Fitting a minibinder to a Bacteroidota tRNA-binding protein

This site on a tRNA-binding protein from Bacteroidota poses a mixed chemical problem. It combines greasy side chains that need covering, backbone groups that need hydrogen-bond partners, and scattered charges of both signs.

Target sequence: MILDNLFKSFRDLDIRVGTVIDAEFLKKAIKPSYKLKIDFGIIGVLKSSAQITKLYDAEKLVGTQVIAVVNFPKKQVANVMSECLVLGIVNDDEVILLRPDFEVKNGLKIS

Starting binder, 81 residues: GLSEAEIIDIALNLLRREMKKEPDFSEKAFERFADDFRKAMGNGKIRIADKPDEDDTLEERLQLMFLRMGVFWKLIYPRLQ

Structure prediction before any mutation:
């Protein structure tokens, strides 16, 4: 077990705003999920899997901003390599996305 | 496998061990953070969006739980900010 990496992730958490540029249903996921591509500006475009299908239509996600942890170790989820973790509030099987109150530049860091 | 509550306990114990190395560590302050974090996770009111896969390894589950503790510490728990 790599305790130093776990604790460094805790202290050095990198949370950024990005814009969803693609969203499609992730067919092979065990739980209903979207495969997202998210533009984080100078960081680049990162992929994510997110269990947000109950409240959000894929086509309505494109162009909206989300908040995500971008220094999460890459993880294979079904047929997508997840490179960031989109943040939200979970209430039962509903996930309500965290969003900036105003539109901001992609890649802006939350500190 | 292990329950979410058991993973939370393991993650909190590991965090306590690391935070004890800090010169201003308070056992009482840590227990208060731990209790508040358990409530946040157990009551379901505030969590991060991505849920663990049931096939996740222990390391993957702990990594996600450390991330959740970090989000709680940084954005939600004002006493430590």
């Amino acid at each position: 077990m790599i305790l130093d990496n776990l604790f460094k992730s805790f202290r050095d958490l990198d949370i950024r705003v990005g814009t969803v540029i693609d969203a499609e249903f992730l067919k092979k996921a065990i739980k209903p999920s979207y495969k997202l591509k998210i533009d984080f500006g100078i960081i680049g475009v990162l992929k994510s899997s997110a269990q947000i299908t109950k409240l959000y239509d894929a086509e309505k996600l494109v162009g909206t901003q989300v908040i995500a942890v971008v220094n999460f170790p890459k993880k294979q989820v079904a047929n997508v390599m997840s490179e960031c973790l989109v943040l939200g509030i979970v209430n039962d099987d509903e996930v309500i996305l965290l969003r900036p109150d105003f539109e901001v530049k992609n890649g802006l860091k939350i500190s | 496998g292990l329950s979410e509550a058991e993973i939370i306990d393991i993650a909190l114990n590991l965090l306590r061990r690391e935070m004890k190395k800090e010169p201003d560590f308070s056992e009482k302050a840590f227990e208060r953070f731990a209790d508040d974090f358990r409530k946040a996770m157990g009551n379901g009111k505030i969590r991060i969006a991505d849920k663990p896969d049931e096939d996740d390894t222990l390391e993957e589950r702990l990594q996600l739980m450390f991330l959740r503790m970090g989000v709680f510490w940084k954005l939600i728990y004002p006493r430590l900010q």

The binder's first and third helices lie against target L3, L6, F7 and F10, while its short strand runs beside the target strand spanning L85 to V90. All structures and binding effects here come from computer modelling, not measurement. Each step is made on the working design, the best so far, and compared with it.

Step 1 is K45G+I48F+K74R, and predicted binding is improved. Binder F48 keeps the isoleucine's contacts with target L85 and L87 and also reaches V69, although binder L67 loses target V69 and L85. Loop residue G45 makes a backbone hydrogen bond to target V90, which the lysine only grazed. On the third helix, K74 lay against target S111, whereas R74 hydrogen-bonds to the backbone of target R11 and L13. Any of these could contribute, and all three swaps enter the working design.

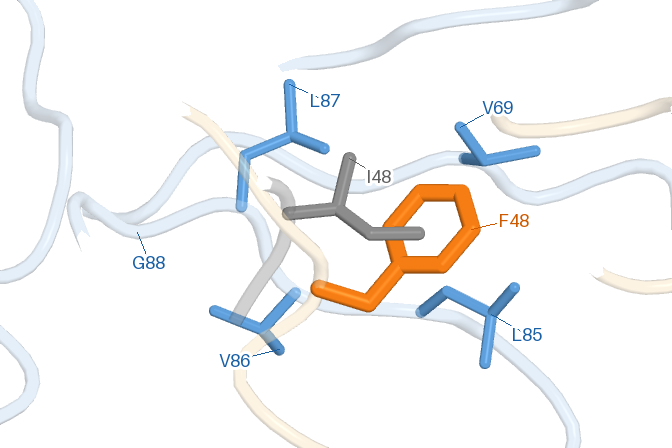
I48F beside target V69, L85 and L87, with the old side chain gray, the new one orange and target residues blue. Each close-up shows one of several predicted models, with close polar atoms joined by dashes; the discussion ignores those that don't recur across predictions.

With L15Y+A49S+K51L in step 2, the modelled interface deteriorates. On the first helix, binder L15 touched both target F7 and F10, but tyrosine holds only F10. The new loop serine adds a hydrogen bond to the backbone of target V86, and leucine touches target Q51 as the lysine did. Poorer coverage of the aromatic pair may be the cost, and the set is dropped.

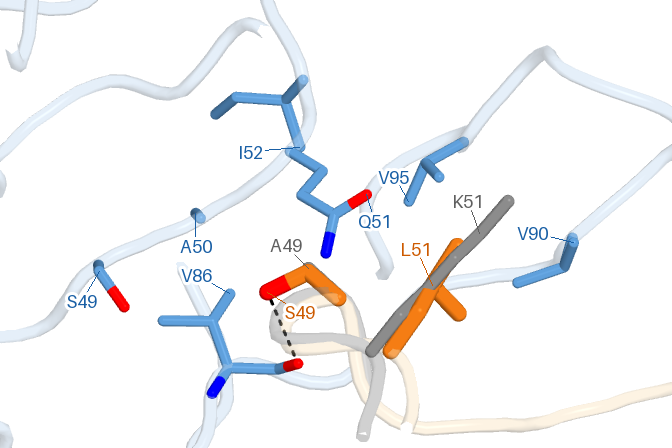
A49S and K51L near target A50, Q51 and V86.

Step 3, I46F+A49S+V71A, reduces predicted binding. Binder strand residue I46 rested on target L98, and phenylalanine finds no lasting partner. Shortening binder V71 removes light contacts with target V69 and L87. The serine again bonds to target V86, but that evidently cannot rescue the combination, so none of it stays.

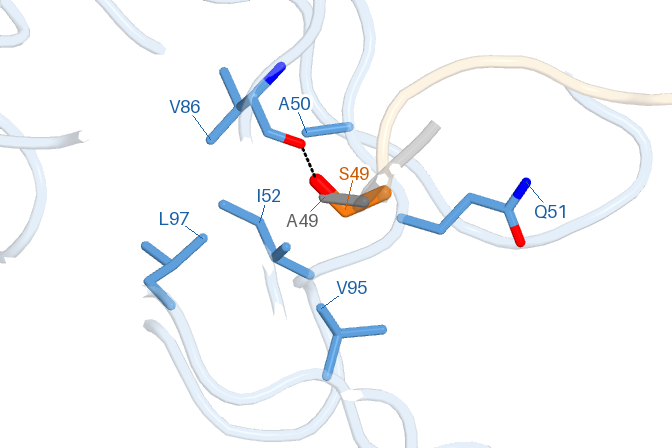
A49S among target A50, Q51 and V86.

R74Y alone, in step 4, reduces predicted binding sharply. The variant cannot be placed reliably on the target, so its contacts are unknown. Arginine's flexible chain and several hydrogen-bond donors suit the backbone carbonyls around target R11 and L13, and a rigid ring with one hydroxyl probably cannot substitute. R74 stays.

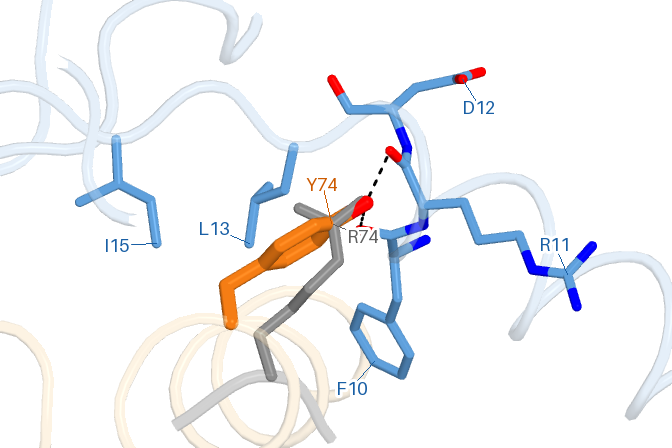
R74Y with target R11, L13 and I15.

In step 5, F48H+D56M+F66Y, the modelled interface deteriorates. Histidine, smaller and more polar than phenylalanine, only brushes target L85 and L87 and loses V69. Methionine gives up the salt bridge from binder loop residue D56 to target K75. On the third helix, Y66 keeps target L6 but trades F7 for F10. The first two changes look costly, though they are not tested separately, and all three are discarded.

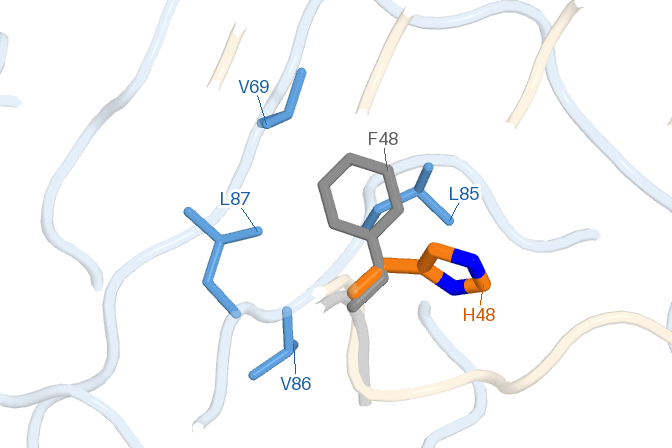
F48H facing target V69, L85 and L87.

Predicted binding is reduced by I46M+L62F+F66R in step 6. Binder M46 adds target L87 to its L98 contact, but F62 loses the leucine's hold on target L6. R66 merely skims target S9 and F10, where phenylalanine covered L6 and F7. The binder also shifts position, plausibly because a charged group sits poorly on this greasy helix face. The working design stands.

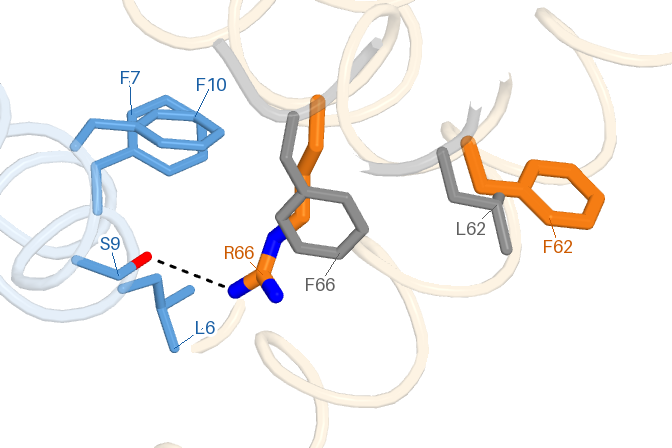
F66R and L62F opposite target L6, F7, S9 and F10.

Step 7 brings E18A+D36A and a large improvement in predicted binding. Binder E18, on the first helix, touched target L3 and F7 but held its negative charge near target D4. Alanine keeps both contacts without the repulsion, and neighbouring binder M19 now reaches target F7. Binder position 36, on the second helix, has no stable contact before or after. Relief of the charge clash is the likelier explanation, although D36A could act indirectly. Both are carried forward.

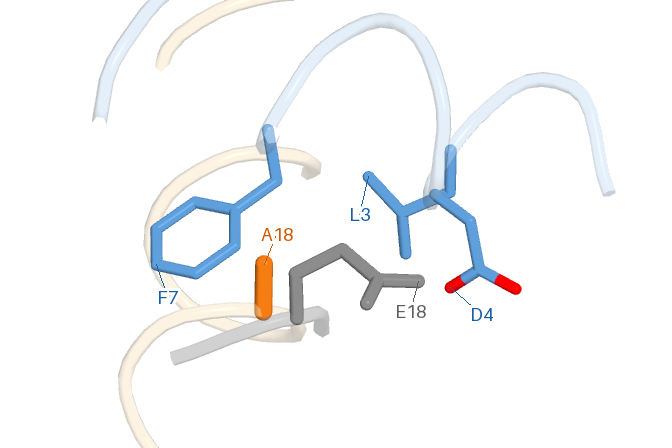
E18A next to target L3, D4 and F7.

R47G+L64Y+L67A follows in step 8, and the modelled interface improves. Binder G47 loses arginine's contact with target V90 but keeps the backbone bond to G88, and the bond from binder G45 to target V90, which had lapsed, returns. On the third helix, Y64 adds target F72 to the leucine's L85 contact, while A67 keeps F72 and releases S9. The smaller residue may make room for the larger one. All three join the working design.

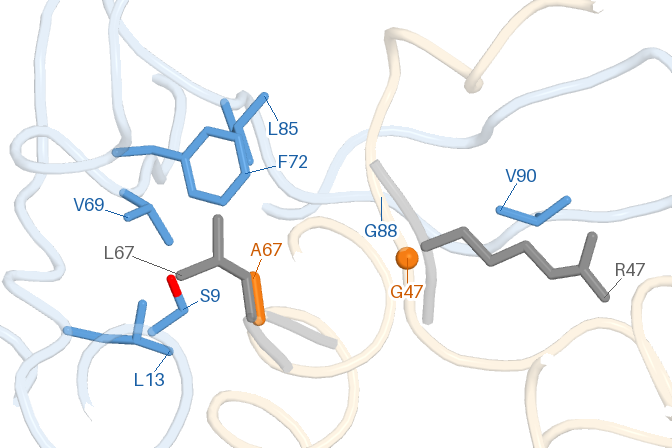
L67A and R47G with target S9, F72, G88 and V90.

Step 9 is F33E+E59D+L62N, and predicted binding is greatly reduced. Binder L62 lay on target L6, E59 lightly touched I2 and L6, and F33 grazed F10. None of the replacements keeps a contact, and binder L15 and A18 lose hydrophobic contacts too. Polar substitutions appear to loosen the grip on the target helix, and losing F33 might also disturb the binder's fold. None is retained.

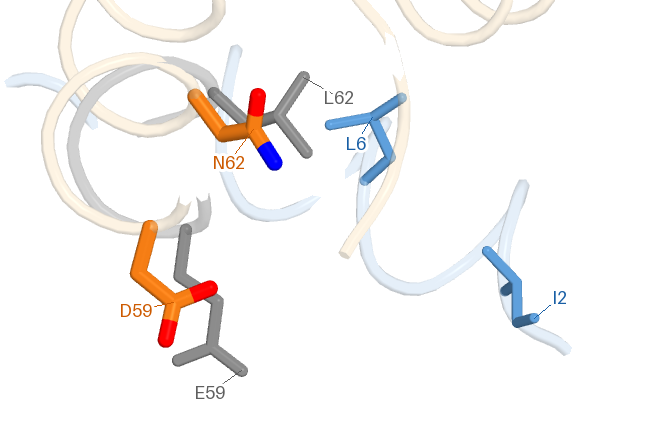
L62N and E59D near target I2 and L6.

The modelled interface deteriorates badly with F33E+R74I+L75A in step 10. Isoleucine's side chain cannot donate hydrogen bonds, so those from binder R74 to target R11, L13 and S111 disappear. Binder A75 no longer reaches target I15, and E33 again loses target F10. The result agrees with step 4 on the value of arginine, though the blame may be shared. The swaps are dropped.

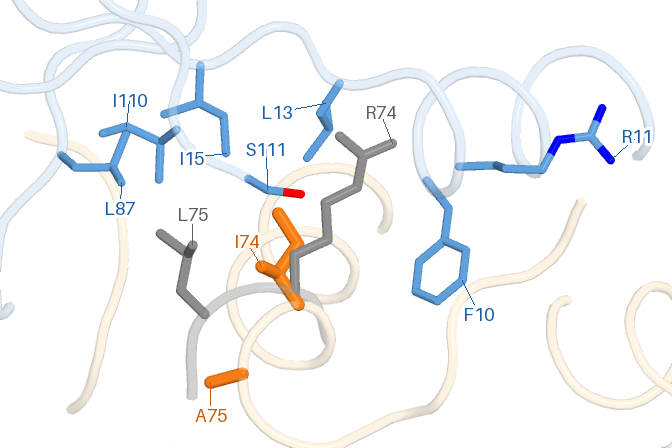
R74I and L75A beside target R11, L13, I15 and S111.

For step 11, F48W+A49Y+D50H, predicted binding is much reduced. Binder W48 holds only target L85, losing V69 and L87. Binder Y49 still touches target A50 and V86 but lacks the alanine's backbone bonds to Q51 and V86, and binder H50 loses the aspartate's hydrogen bond to target S49. Three bulky rings in a row probably disrupt the strand pairing, and they are not kept.

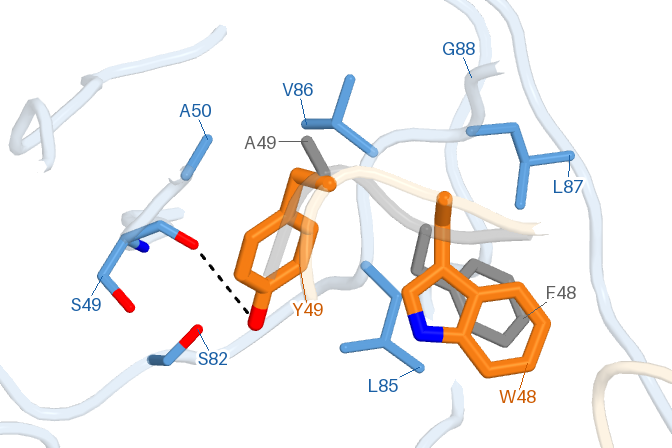
A49Y and F48W against target A50, L85, V86 and L87.

Step 12, W73Q, leaves predicted binding essentially unchanged. Glutamine on the binder's third helix touches target F10 as tryptophan did, so a large ring seems unnecessary here. Elsewhere, binder E59 gains target I2 and binder L75 loses target I15. With no clear gain, W73 remains.

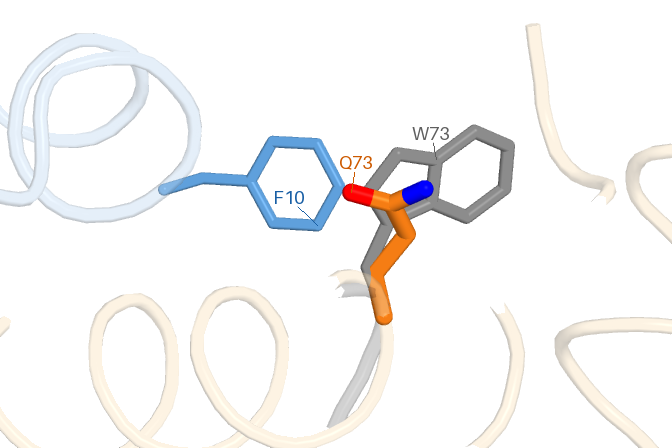
W73Q beside target F10.

With F48W+G70M+L75G in step 13, the modelled interface deteriorates markedly. This time binder W48 keeps all of phenylalanine's partners, and M70 presses on target F10, R11 and L13, where glycine hardly reached. However, binder G75 loses target I15, binder M19 and M69 lose target F7 and F10 respectively, and binder Q63 loses its bond to target S9. Methionine may wedge the helices apart, and the new glycine may weaken the binder's helix. The set is discarded.

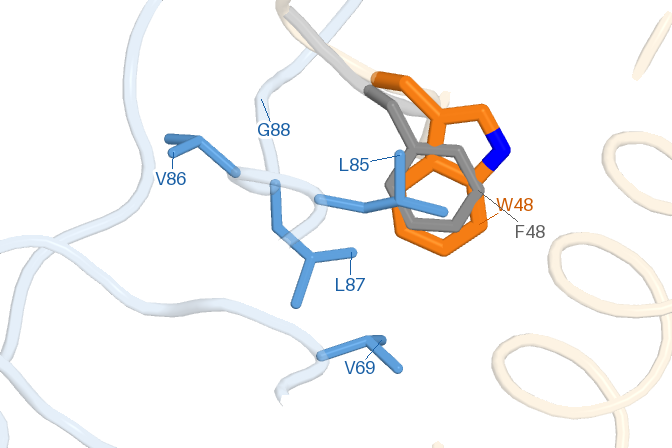
F48W over target V69, L85 and L87.

A18Y+F48M+M69N, step 14, greatly reduces predicted binding. No trustworthy arrangement of the complex emerges, so contacts cannot explain the result. Previously, binder A18 touched target L3 and F7, F48 covered V69, L85 and L87, and M69 touched F10. Three hydrophobic contact points change together, and none of the swaps is adopted.

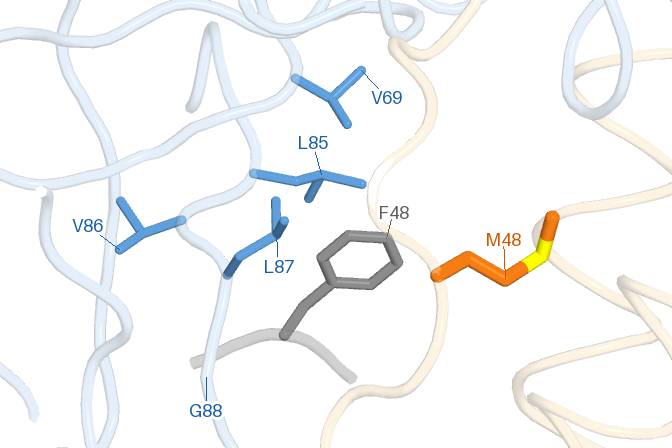
F48M near target V69, L85 and L87, with the variant laid onto the earlier design's pose.

Step 15 is G47I alone, and the modelled interface deteriorates. The backbone bond to target G88 survives, but binder G45 loses its bond to target V90 and binder I46 leaves target L98. Arginine here also kept the G88 bond, so the likely difference is that glycine lets the adjoining residues settle closer than a branched side chain does. G47 stays.

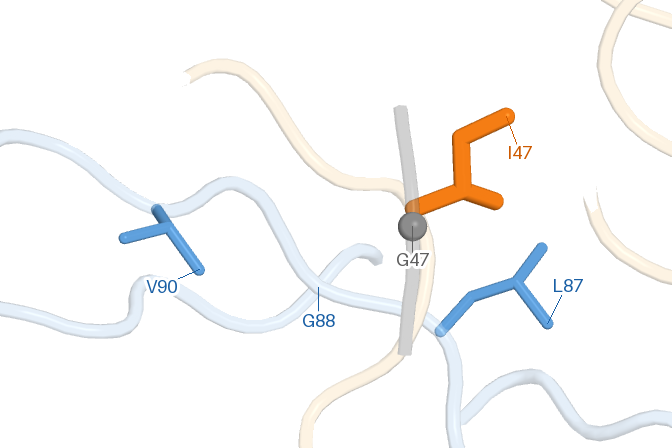
G47I alongside target L87, G88 and V90.

Predicted binding is improved in step 16 by K51P. The binder's lysine touched and hydrogen-bonded to target Q51, whereas proline makes only light contact with it, and binder F48 loses target V69. The contacts therefore do not explain the gain. Proline may stiffen the loop after the strand in a useful shape. It enters the working design.

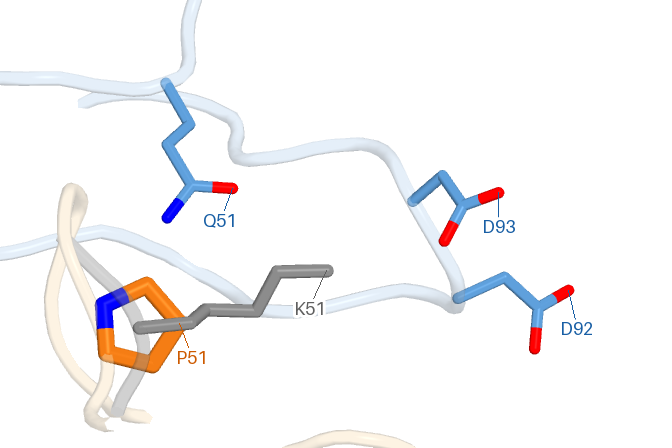
K51P near target Q51, D92 and D93.

In step 17, M41K, predicted binding is about the same. This position on the binder's second helix makes no lasting target contact with either side chain, which fits the indifference. M41 is kept.

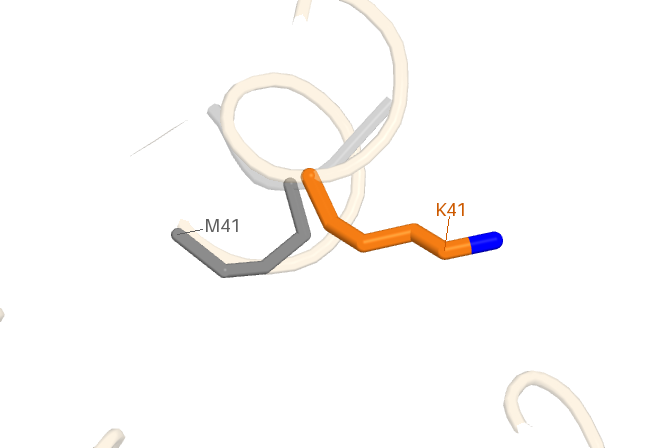
M41K, with no target residue close enough to be drawn.

The best design overall is the one from step 16, carrying E18A+D36A+K45G+R47G+I48F+K51P+L64Y+L67A+K74R. Its predicted binding is greatly improved over the start, and its interface is modelled with confidence.

Final sequence: GLSEAEIIDIALNLLRRAMKKEPDFSEKAFERFADAFRKAMGNGGIGFADPPDEDDTLEERLQYMFARMGVFWRLIYPRLQ

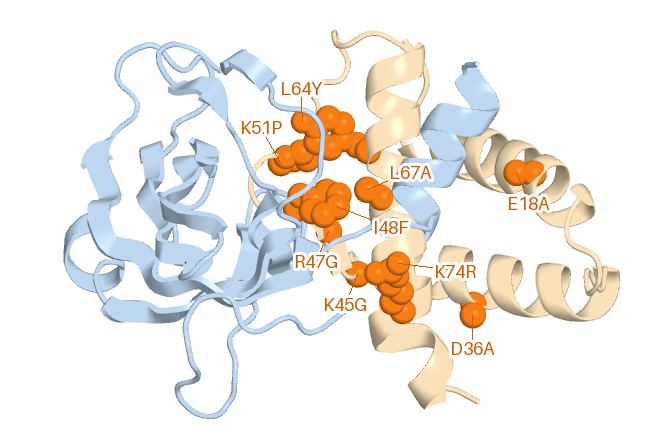
The final complex, with the target pale blue, the binder pale orange and side chains that differ from the start as orange spheres.

For this target, the predictions favor hydrophobic cover over its L3, L6, F7 and F10, supplied by binder L14, L15, M19, L62, F66 and M69, with a small neutral residue at binder 18 near target D4. They also favor close backbone pairing with target Q51, V86, G88 and V90, using glycine at binder 45 and 47, alanine at 49 and a loop proline at 51. Binder F48 suits target L85 and L87, binder Y64 with A67 suits target F72, and binder L75 covers target I15. Binder 74 is best served by arginine, donating hydrogen bonds to the target backbone at R11 and L13, while acidic binder D53, D56 and E60 meet target K31 and K75.

The clearest things to avoid, each tested alone, are tyrosine at binder 74 and isoleucine at 47. Combined swaps also argue, less directly, against an acid at binder 18, polar or charged replacements at 62 and 66, stacked bulk across 48 to 50, and shortening L75. Binder positions 41 and 73 each tolerate a polar replacement with little predicted effect.